Biochemist: How does a nanobody grip a surface that mixes acidic side chains, which are costly to take out of water, with greasy and aromatic ones? That is the problem posed by this Roadblock/LC7 domain-containing protein.

The target is: MTINTAKLESILQNFVTGTSEVQGAALVSPDGLPLASSLPSEMDEERVSAMSAAMLSLGERIGSELSRGFLDRIYVEGEQGYGILTNCGEYAVLLVLASKAAKQGVLLLEIKRVIPELKSALDPIRKISGAYDESSQVDE

The starting nanobody is: QLQLVESGGGLVQAGGSMRLSCAASRNIAYMVTGWHRQAPGKQRELVAKIIRRSIDYADSVKGRFTISRDNTKNTVYLQMNSLKVEDTAVYYCAAIHVFRLELYWGQGTQVTVSS

Folding the sequences together gives this model.
Amino acid sequence: MTINTAKLESILQNFVTGTSEVQGAALVSPDGLPLASSLPSEMDEERVSAMSAAMLSLGERIGSELSRGFLDRIYVEGEQGYGILTNCGEYAVLLVLASKAAKQGVLLLEIKRVIPELKSALDPIRKISGAYDESSQVDE
Amino acid sequence: QLQLVESGGGLVQAGGSMRLSCAASRNIAYMVTGWHRQAPGKQRELVAKIIRRSIDYADSVKGRFTISRDNTKNTVYLQMNSLKVEDTAVYYCAAIHVFRLELYWGQGTQVTVSS
Repeated sequence: MTINTAKLESILQNFVTGTSEVQGAALVSPDGLPLASSLPSEMDEERVSAMSAAMLSLGERIGSELSRGFLDRIYVEGEQGYGILTNCGEYAVLLVLASKAAKQGVLLLEIKRVIPELKSALDPIRKISGAYDESSQVDE
Repeated sequence: QLQLVESGGGLVQAGGSMRLSCAASRNIAYMVTGWHRQAPGKQRELVAKIIRRSIDYADSVKGRFTISRDNTKNTVYLQMNSLKVEDTAVYYCAAIHVFRLELYWGQGTQVTVSS
């Protein structure tokens, strides 16, 4: 089993319902593959994932080109709320959508708490990457 | 399909340096990419790999080899310093998409270190 989608979606659903002012969350690969989400029904998971990957790509470019280092988070603050993109290990990023009423300090703490749970659920992916290390396949 | 093309191999004296390049036909920034080598009579072994900001090296090359990636050129590099005869091998570029379980190999480039 390469990824446990049901577990990831359960973690995200619990995060969204259990955290004040959070309106949705999506876990996305750096190339825009949706891995899991808990989003309002009117939002298109694939479109949200593609936008998250584009944000990540540009943010990482700014970090490297402007010597800000590796990307940690991107904040988008709009008139109706926040979109916060946070690195979730090497294989994923977490997008969190929150209302304007969100207390930013509390929101950040809750995001920091859920990241280890998501990374642990992605642990089988890391073992598959380790199998790459041990590959002995001969090119035919 | 992803194609990987190695270059930069050849003959070098012990203690010397060499830089290998692996050009990818499309974006590899999100893949685990890196280098393996196979010495005569030995199994293929990992040399170095990179995924976004994480880098791992085989113990036998730590401090001597440096892996890097230029995402604007879709190219992965291996800078090899303080080369030893034991580093003689065919070096293969490889990439894997961990969610799609797609593993790609280059054709390999020979590195020969003479004493």

Structural biologist: Every structure and binding effect we discuss is computed, and none is an experimental finding. Numbering runs sequentially along each chain, without an antibody scheme. Substituted residues are always the binder's, and the partners they touch are the target's. Each variant is made from the best design so far, the reference, and compared with it.

Biochemist: In CDR3, Ile96 rests against the target's Tyr132. Is phenylalanine in place of Ile96 harmful or helpful to the complex?

Structural biologist: Neither; the prediction is roughly neutral, so the reference stays. The ring keeps Tyr132 and reaches Ile128, with no evident benefit.

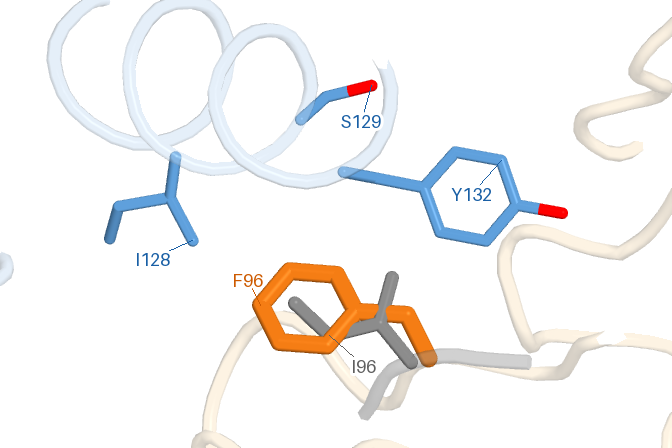
Phenylalanine (orange) in place of Ile96 (gray), with target Ile128, Ser129 and Tyr132 (blue). These views use one predicted model apiece and draw its polar contacts as dashes; the text goes by what most predictions agree on, which may be fewer bonds.

Biochemist: Tyr30 in CDR1 touches Pro30 and Asp31. Arg52 in CDR2 salt-bridges Glu60 and hydrogen-bonds to Asn87 and the Gly89 and Glu90 backbone. Suppose someone put phenylalanine in place of Tyr30 and asparagine in place of Arg52. Would that be an upgrade?

Structural biologist: No, a large predicted downgrade, with no reliable placement of the binder. Asparagine lacks arginine's reach and charge, though the substitutions cannot be separated here.

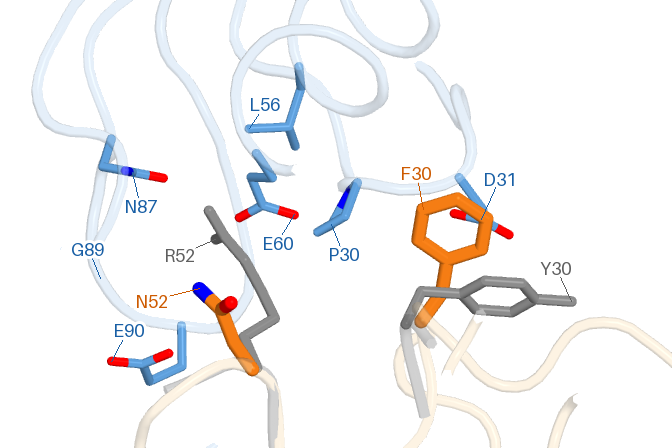
Phenylalanine 30 and asparagine 52, laid onto the earlier pose near target Pro30, Glu60 and Asn87.

Biochemist: Phe99 in CDR3 sits among Ile3, Ser29, Leu33, Leu35, Tyr91 and Ile125. Does the variant with asparagine in place of Phe99 bind less well?

Structural biologist: Yes, less well in the prediction, and its orientation is uncertain. A small polar amide probably suits this oily pocket poorly.

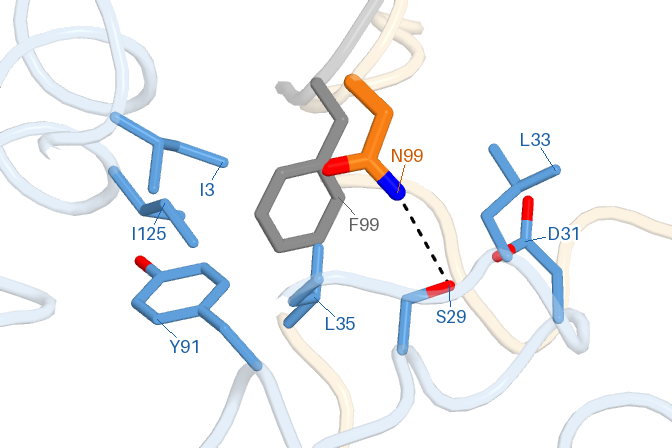
Asparagine in place of Phe99, near target Leu33, Leu35 and Tyr91.

Biochemist: Say what lysine in place of Tyr30, the neighbor of Pro30 and Asp31, does to the interaction.

Structural biologist: It is predicted to loosen it greatly, leaving no trustworthy arrangement. A flexible, charged chain presumably cannot replace a flat ring against proline.

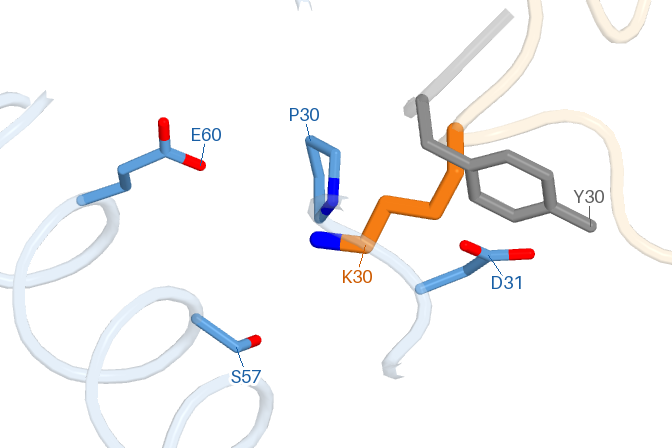
Lysine in place of Tyr30, near target Pro30, Asp31 and Glu60.

Biochemist: In CDR2, Arg53 touches Phe70 and salt-bridges Glu90, to which Ser54 hydrogen-bonds. Is the variant with leucine in place of Arg53 and asparagine in place of Ser54 a poorer binder?

Structural biologist: Yes, a poorer one as modelled. Leucine still meets Phe70 and asparagine bonds to Glu90, but position 53 loses its salt bridge and backbone hydrogen bond, which may be the cost.

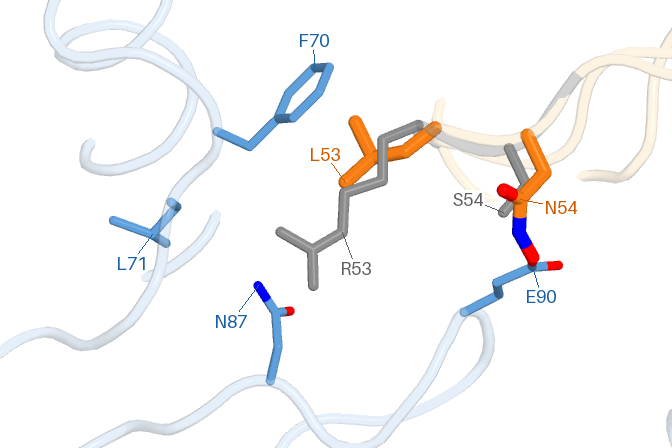
Leucine 53 and asparagine 54 in the binder, near target Phe70 and Glu90.

Biochemist: Any binding penalty from tryptophan in place of Phe99, in the pocket lined by Leu35 and Tyr91?

Structural biologist: None; it's a predicted bonus, and this becomes the reference. Tryptophan reaches Leu122 and Pro124 and hydrogen-bonds to the Tyr91 backbone. The larger ring likely fills the pocket better, while offering an NH that phenylalanine's ring lacks.

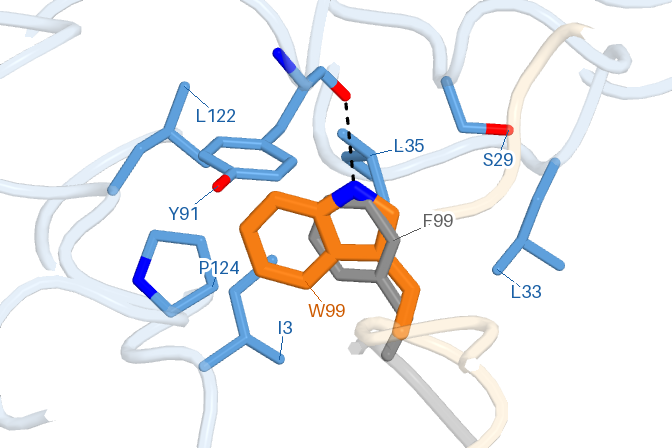
Tryptophan in place of Phe99, near target Leu35, Tyr91 and Leu122.

Biochemist: Arg53 pairs with Glu90, and Trp99 now occupies that pocket. Is tyrosine in place of Arg53, with valine in place of Trp99, harmful or helpful?

Structural biologist: Very harmful, by prediction, and the binder shifts. Tyrosine hydrogen-bonds to Glu60 and Asn87 but forms no salt bridge, while valine retains only Leu33 and Leu35. Lost charge and an underfilled pocket may both contribute.

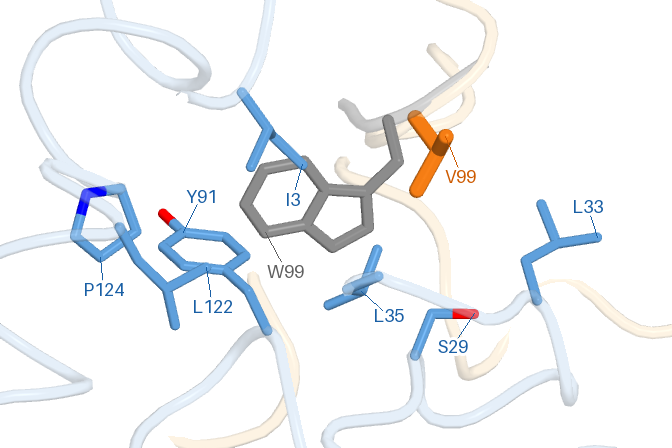
Valine in place of Trp99, near target Leu33, Leu35 and Tyr91.

Biochemist: Arg52 links Pro30, Glu60, Asn87 and Glu90. Suppose someone swapped in lysine in place of Arg52. An upgrade?

Structural biologist: No, a computed downgrade. Lysine keeps Asn87 but loses the Glu60 bridge, the binder moves, and its Arg53 loses the Glu90 bridge. Charge alone seems insufficient without arginine's broad, hydrogen-bonding tip.

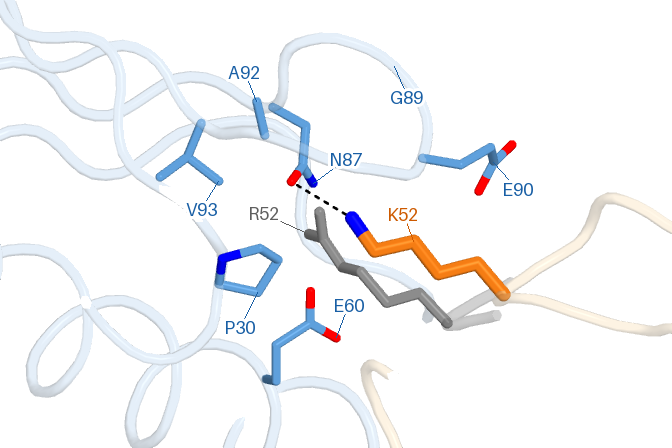
Lysine in place of Arg52, near target Glu60, Asn87 and Glu90.

Biochemist: Arg52 holds that polar network, while Val98 in CDR3 touches Tyr91, Pro124 and Ile125. With threonine in place of Arg52 and leucine in place of Val98, does the variant bind less well?

Structural biologist: Yes, far less well in the model, with no dependable binding geometry. Threonine is probably too short for the network; leucine's share is unknown.

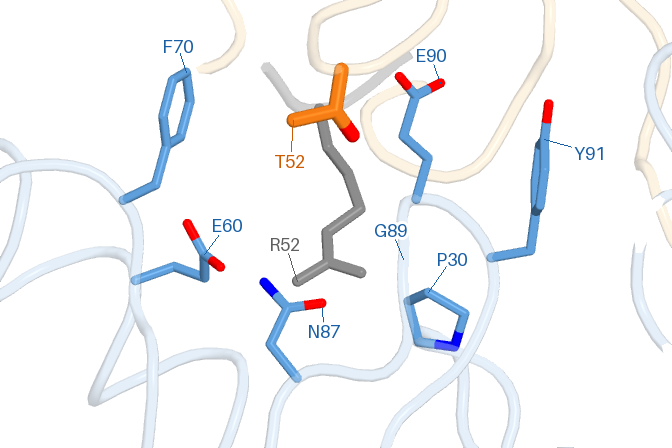
Threonine in place of Arg52, near target Glu60, Asn87 and Glu90.

Biochemist: Arg52 and Arg53 bridge to Glu60 and Glu90, respectively. Say what lysine in place of Arg52 and tyrosine in place of Arg53 do together.

Structural biologist: They loosen the predicted interaction. Lysine does reach Glu60 here, but misses Pro30, and tyrosine lies against Phe70 and Glu90 without pairing charges. Together they appear to replace the arginines only partly.

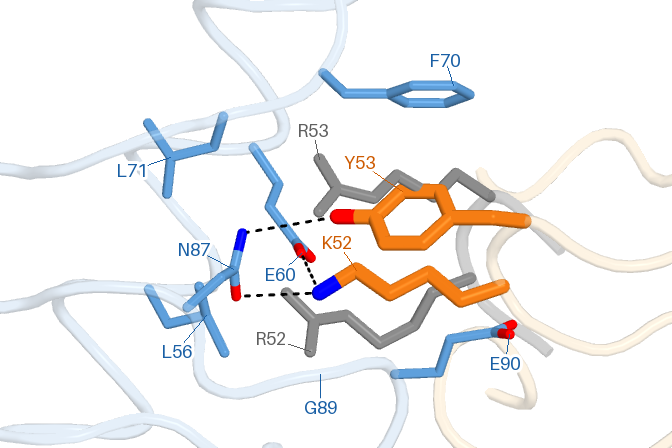
Lysine 52 and tyrosine 53 in the binder, near target Glu60, Phe70 and Glu90.

Biochemist: Does histidine in place of Arg52, the partner of Glu60 and Asn87, make a poorer binder?

Structural biologist: Yes, a much poorer one is predicted, and its position is unresolved. Histidine is shorter and mostly uncharged, so it probably cannot span those partners.

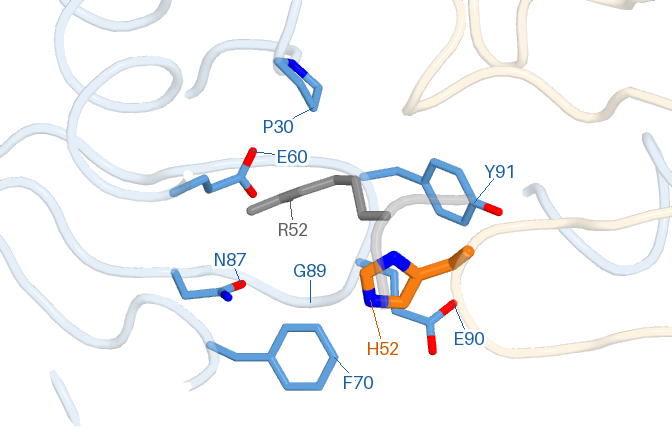
Histidine in place of Arg52, near target Glu60, Asn87 and Glu90.

Biochemist: In this reference, neither Ile96 nor Leu101 in CDR3 touches the target consistently. Any penalty from methionine in place of Ile96 and arginine in place of Leu101?

Structural biologist: None; it's a computed bonus, and both enter the reference. Methionine lies against Ile128 and Tyr132, and arginine hydrogen-bonds to the Met1 backbone. Either could help by engaging an idle position.

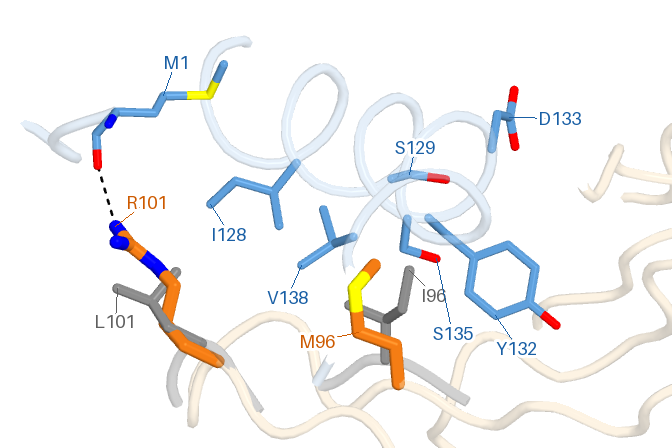
Methionine 96 and arginine 101 in the binder, near target Met1, Ile128 and Tyr132.

Biochemist: Ala95 in CDR3 only grazes Tyr132. Is tryptophan in place of Ala95 harmful or helpful?

Structural biologist: Harmful, the model suggests. The added bulk gains no contact, and the binder's Lys49 loses its hydrogen bond to the target's Ser129 backbone, so the effect may be indirect.

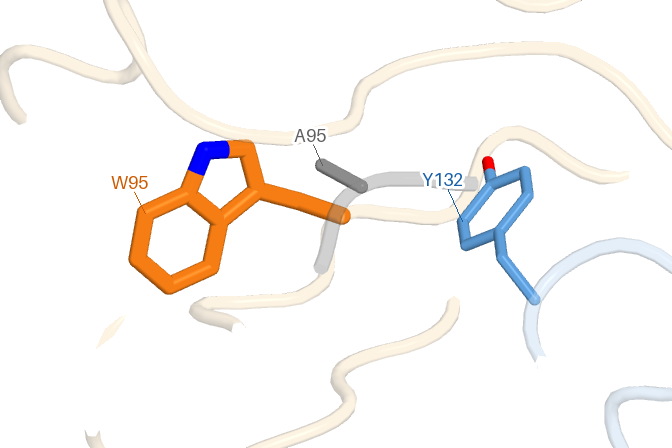
Tryptophan in place of Ala95, near target Tyr132.

Biochemist: Tyr30 meets Pro30 and Asp31, while Ala94 in CDR3 touches Tyr132 and bonds to it through the backbone. Suppose we had phenylalanine in place of Tyr30 and valine in place of Ala94. An upgrade?

Structural biologist: No, more of a wash in the prediction, so the reference stands. Both positions keep those contacts, suggesting that the ring at 30 matters more than its hydroxyl.

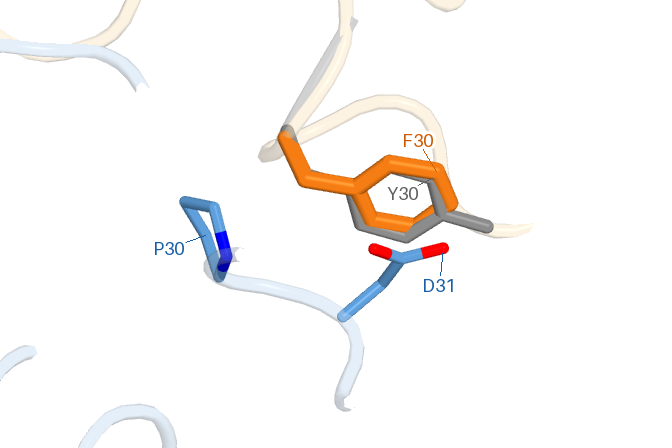
Phenylalanine in place of Tyr30, near target Pro30 and Asp31.

Biochemist: Thr33 in CDR1 hardly reaches Tyr132, and Trp99 bonds to the Tyr91 backbone. With valine in place of Thr33 and phenylalanine in place of Trp99, does the variant bind less well?

Structural biologist: Yes, less well as computed. Valine remains peripheral, while phenylalanine gives up Leu122 and that hydrogen bond, consistent with the earlier preference for tryptophan.

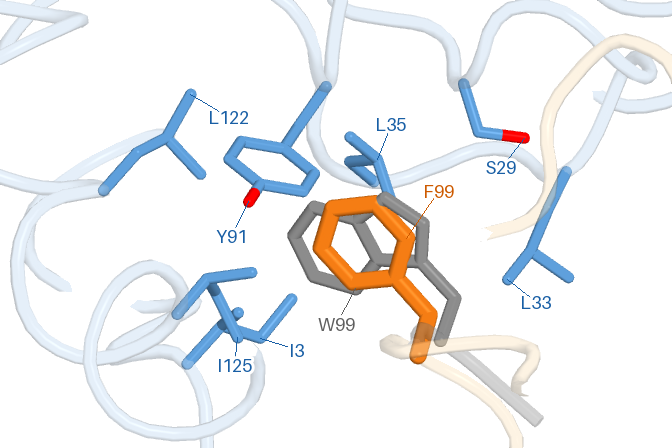
Phenylalanine in place of Trp99, near target Tyr91, Leu122 and Ile125.

Biochemist: Ser54 bonds to Glu90, and Arg100 in CDR3 touches Leu33. Say what glutamate in place of Ser54 and tyrosine in place of Arg100 do.

Structural biologist: They loosen the modelled interaction. Tyrosine keeps Leu33, but glutamate brings negative charge beside Glu90. Repulsion is a plausible cause, though not an isolated one.

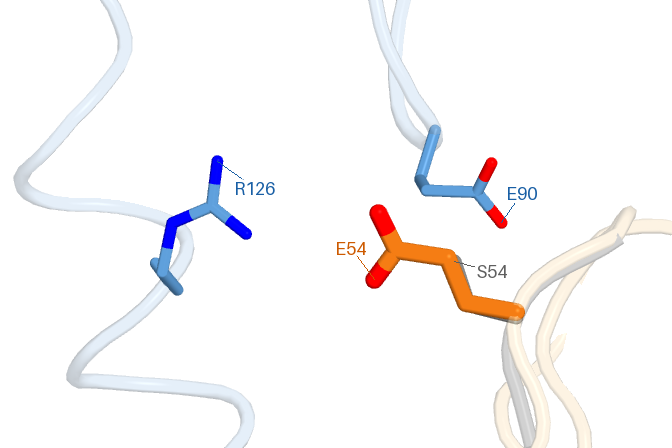
Glutamate in place of Ser54, near target Glu90 and Arg126.

Biochemist: Val32 in CDR1 touches Tyr132, and Met96 touches Ile128 and Tyr132. Is the variant with leucine in place of both Val32 and Met96 a poorer binder?

Structural biologist: No, it is a better predicted binder and becomes the reference. Both keep their partners, with Leu32 adding Ser129 and Leu96 adding Val138. Together they probably fit more snugly around the target's Tyr132 helix.

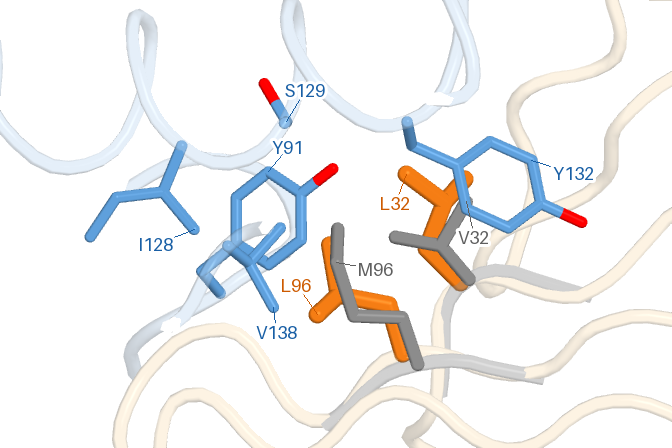
Leucines in place of Val32 and Met96, near target Ser129, Tyr132 and Val138.

Biochemist: Leu32 now meets Ser129 and Tyr132, and Val98 meets Tyr91, Ile125 and Ile128. Any penalty from asparagine in place of Leu32 and alanine in place of Val98?

Structural biologist: Yes, a predicted penalty. Asparagine hydrogen-bonds to Ser129 but leaves Tyr132, and alanine loses Ile128. The binder's Gly34 and His36 also lose hydrogen bonds to Tyr132. The new polar contact apparently cannot repay those losses.

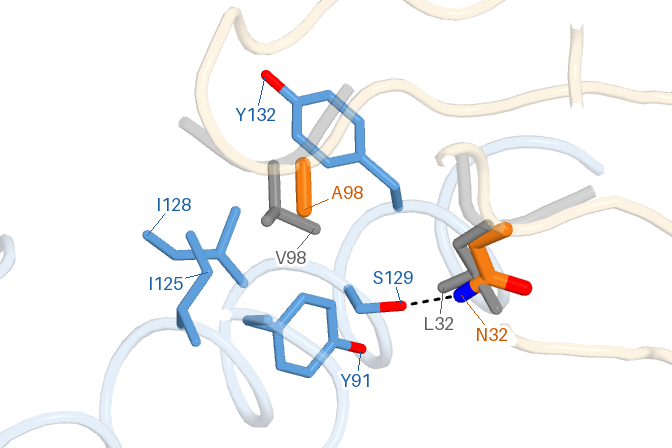
Asparagine 32 and alanine 98 in the binder, near target Ile128, Ser129 and Tyr132.

Biochemist: Which design comes out best overall?

Structural biologist: The one with leucine in place of Val32 and Ile96, tryptophan in place of Phe99 and arginine in place of Leu101. It is predicted to bind far better than the start, with a confidently modelled interface.

Its sequence is: QLQLVESGGGLVQAGGSMRLSCAASRNIAYMLTGWHRQAPGKQRELVAKIIRRSIDYADSVKGRFTISRDNTKNTVYLQMNSLKVEDTAVYYCAALHVWRRELYWGQGTQVTVSS

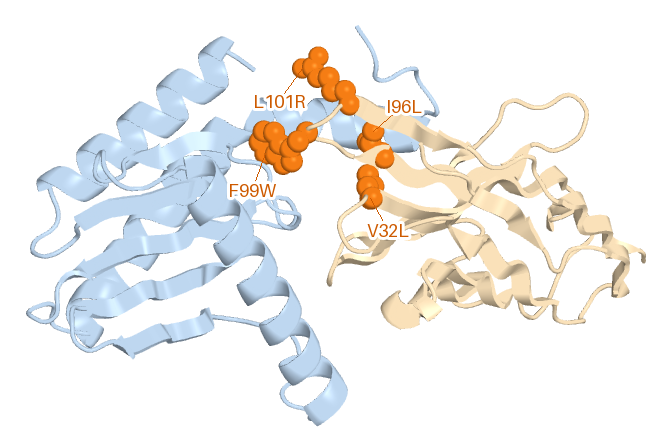
The whole final complex, target pale blue and binder pale orange, with side chains that differ from the start as orange spheres.

Biochemist: So what does this target want from a binder?

Structural biologist: The predictions favor tryptophan at binder position 99, filling the hydrophobic pocket and bonding to the Tyr91 backbone. Facing the target's Glu60, Asn87 and Glu90, they favor arginine at 52 and, less certainly, arginine at 53 and serine at 54. Position 30 does best with an aromatic ring. Paired substitutions support leucines at 32 and 96 around Tyr132, valine at 98 and arginine at 101. The predictions argue against replacing Arg52, even with lysine, and against small residues at 99, lysine at 30, tryptophan at 95 and probably an acid beside the target's Glu90.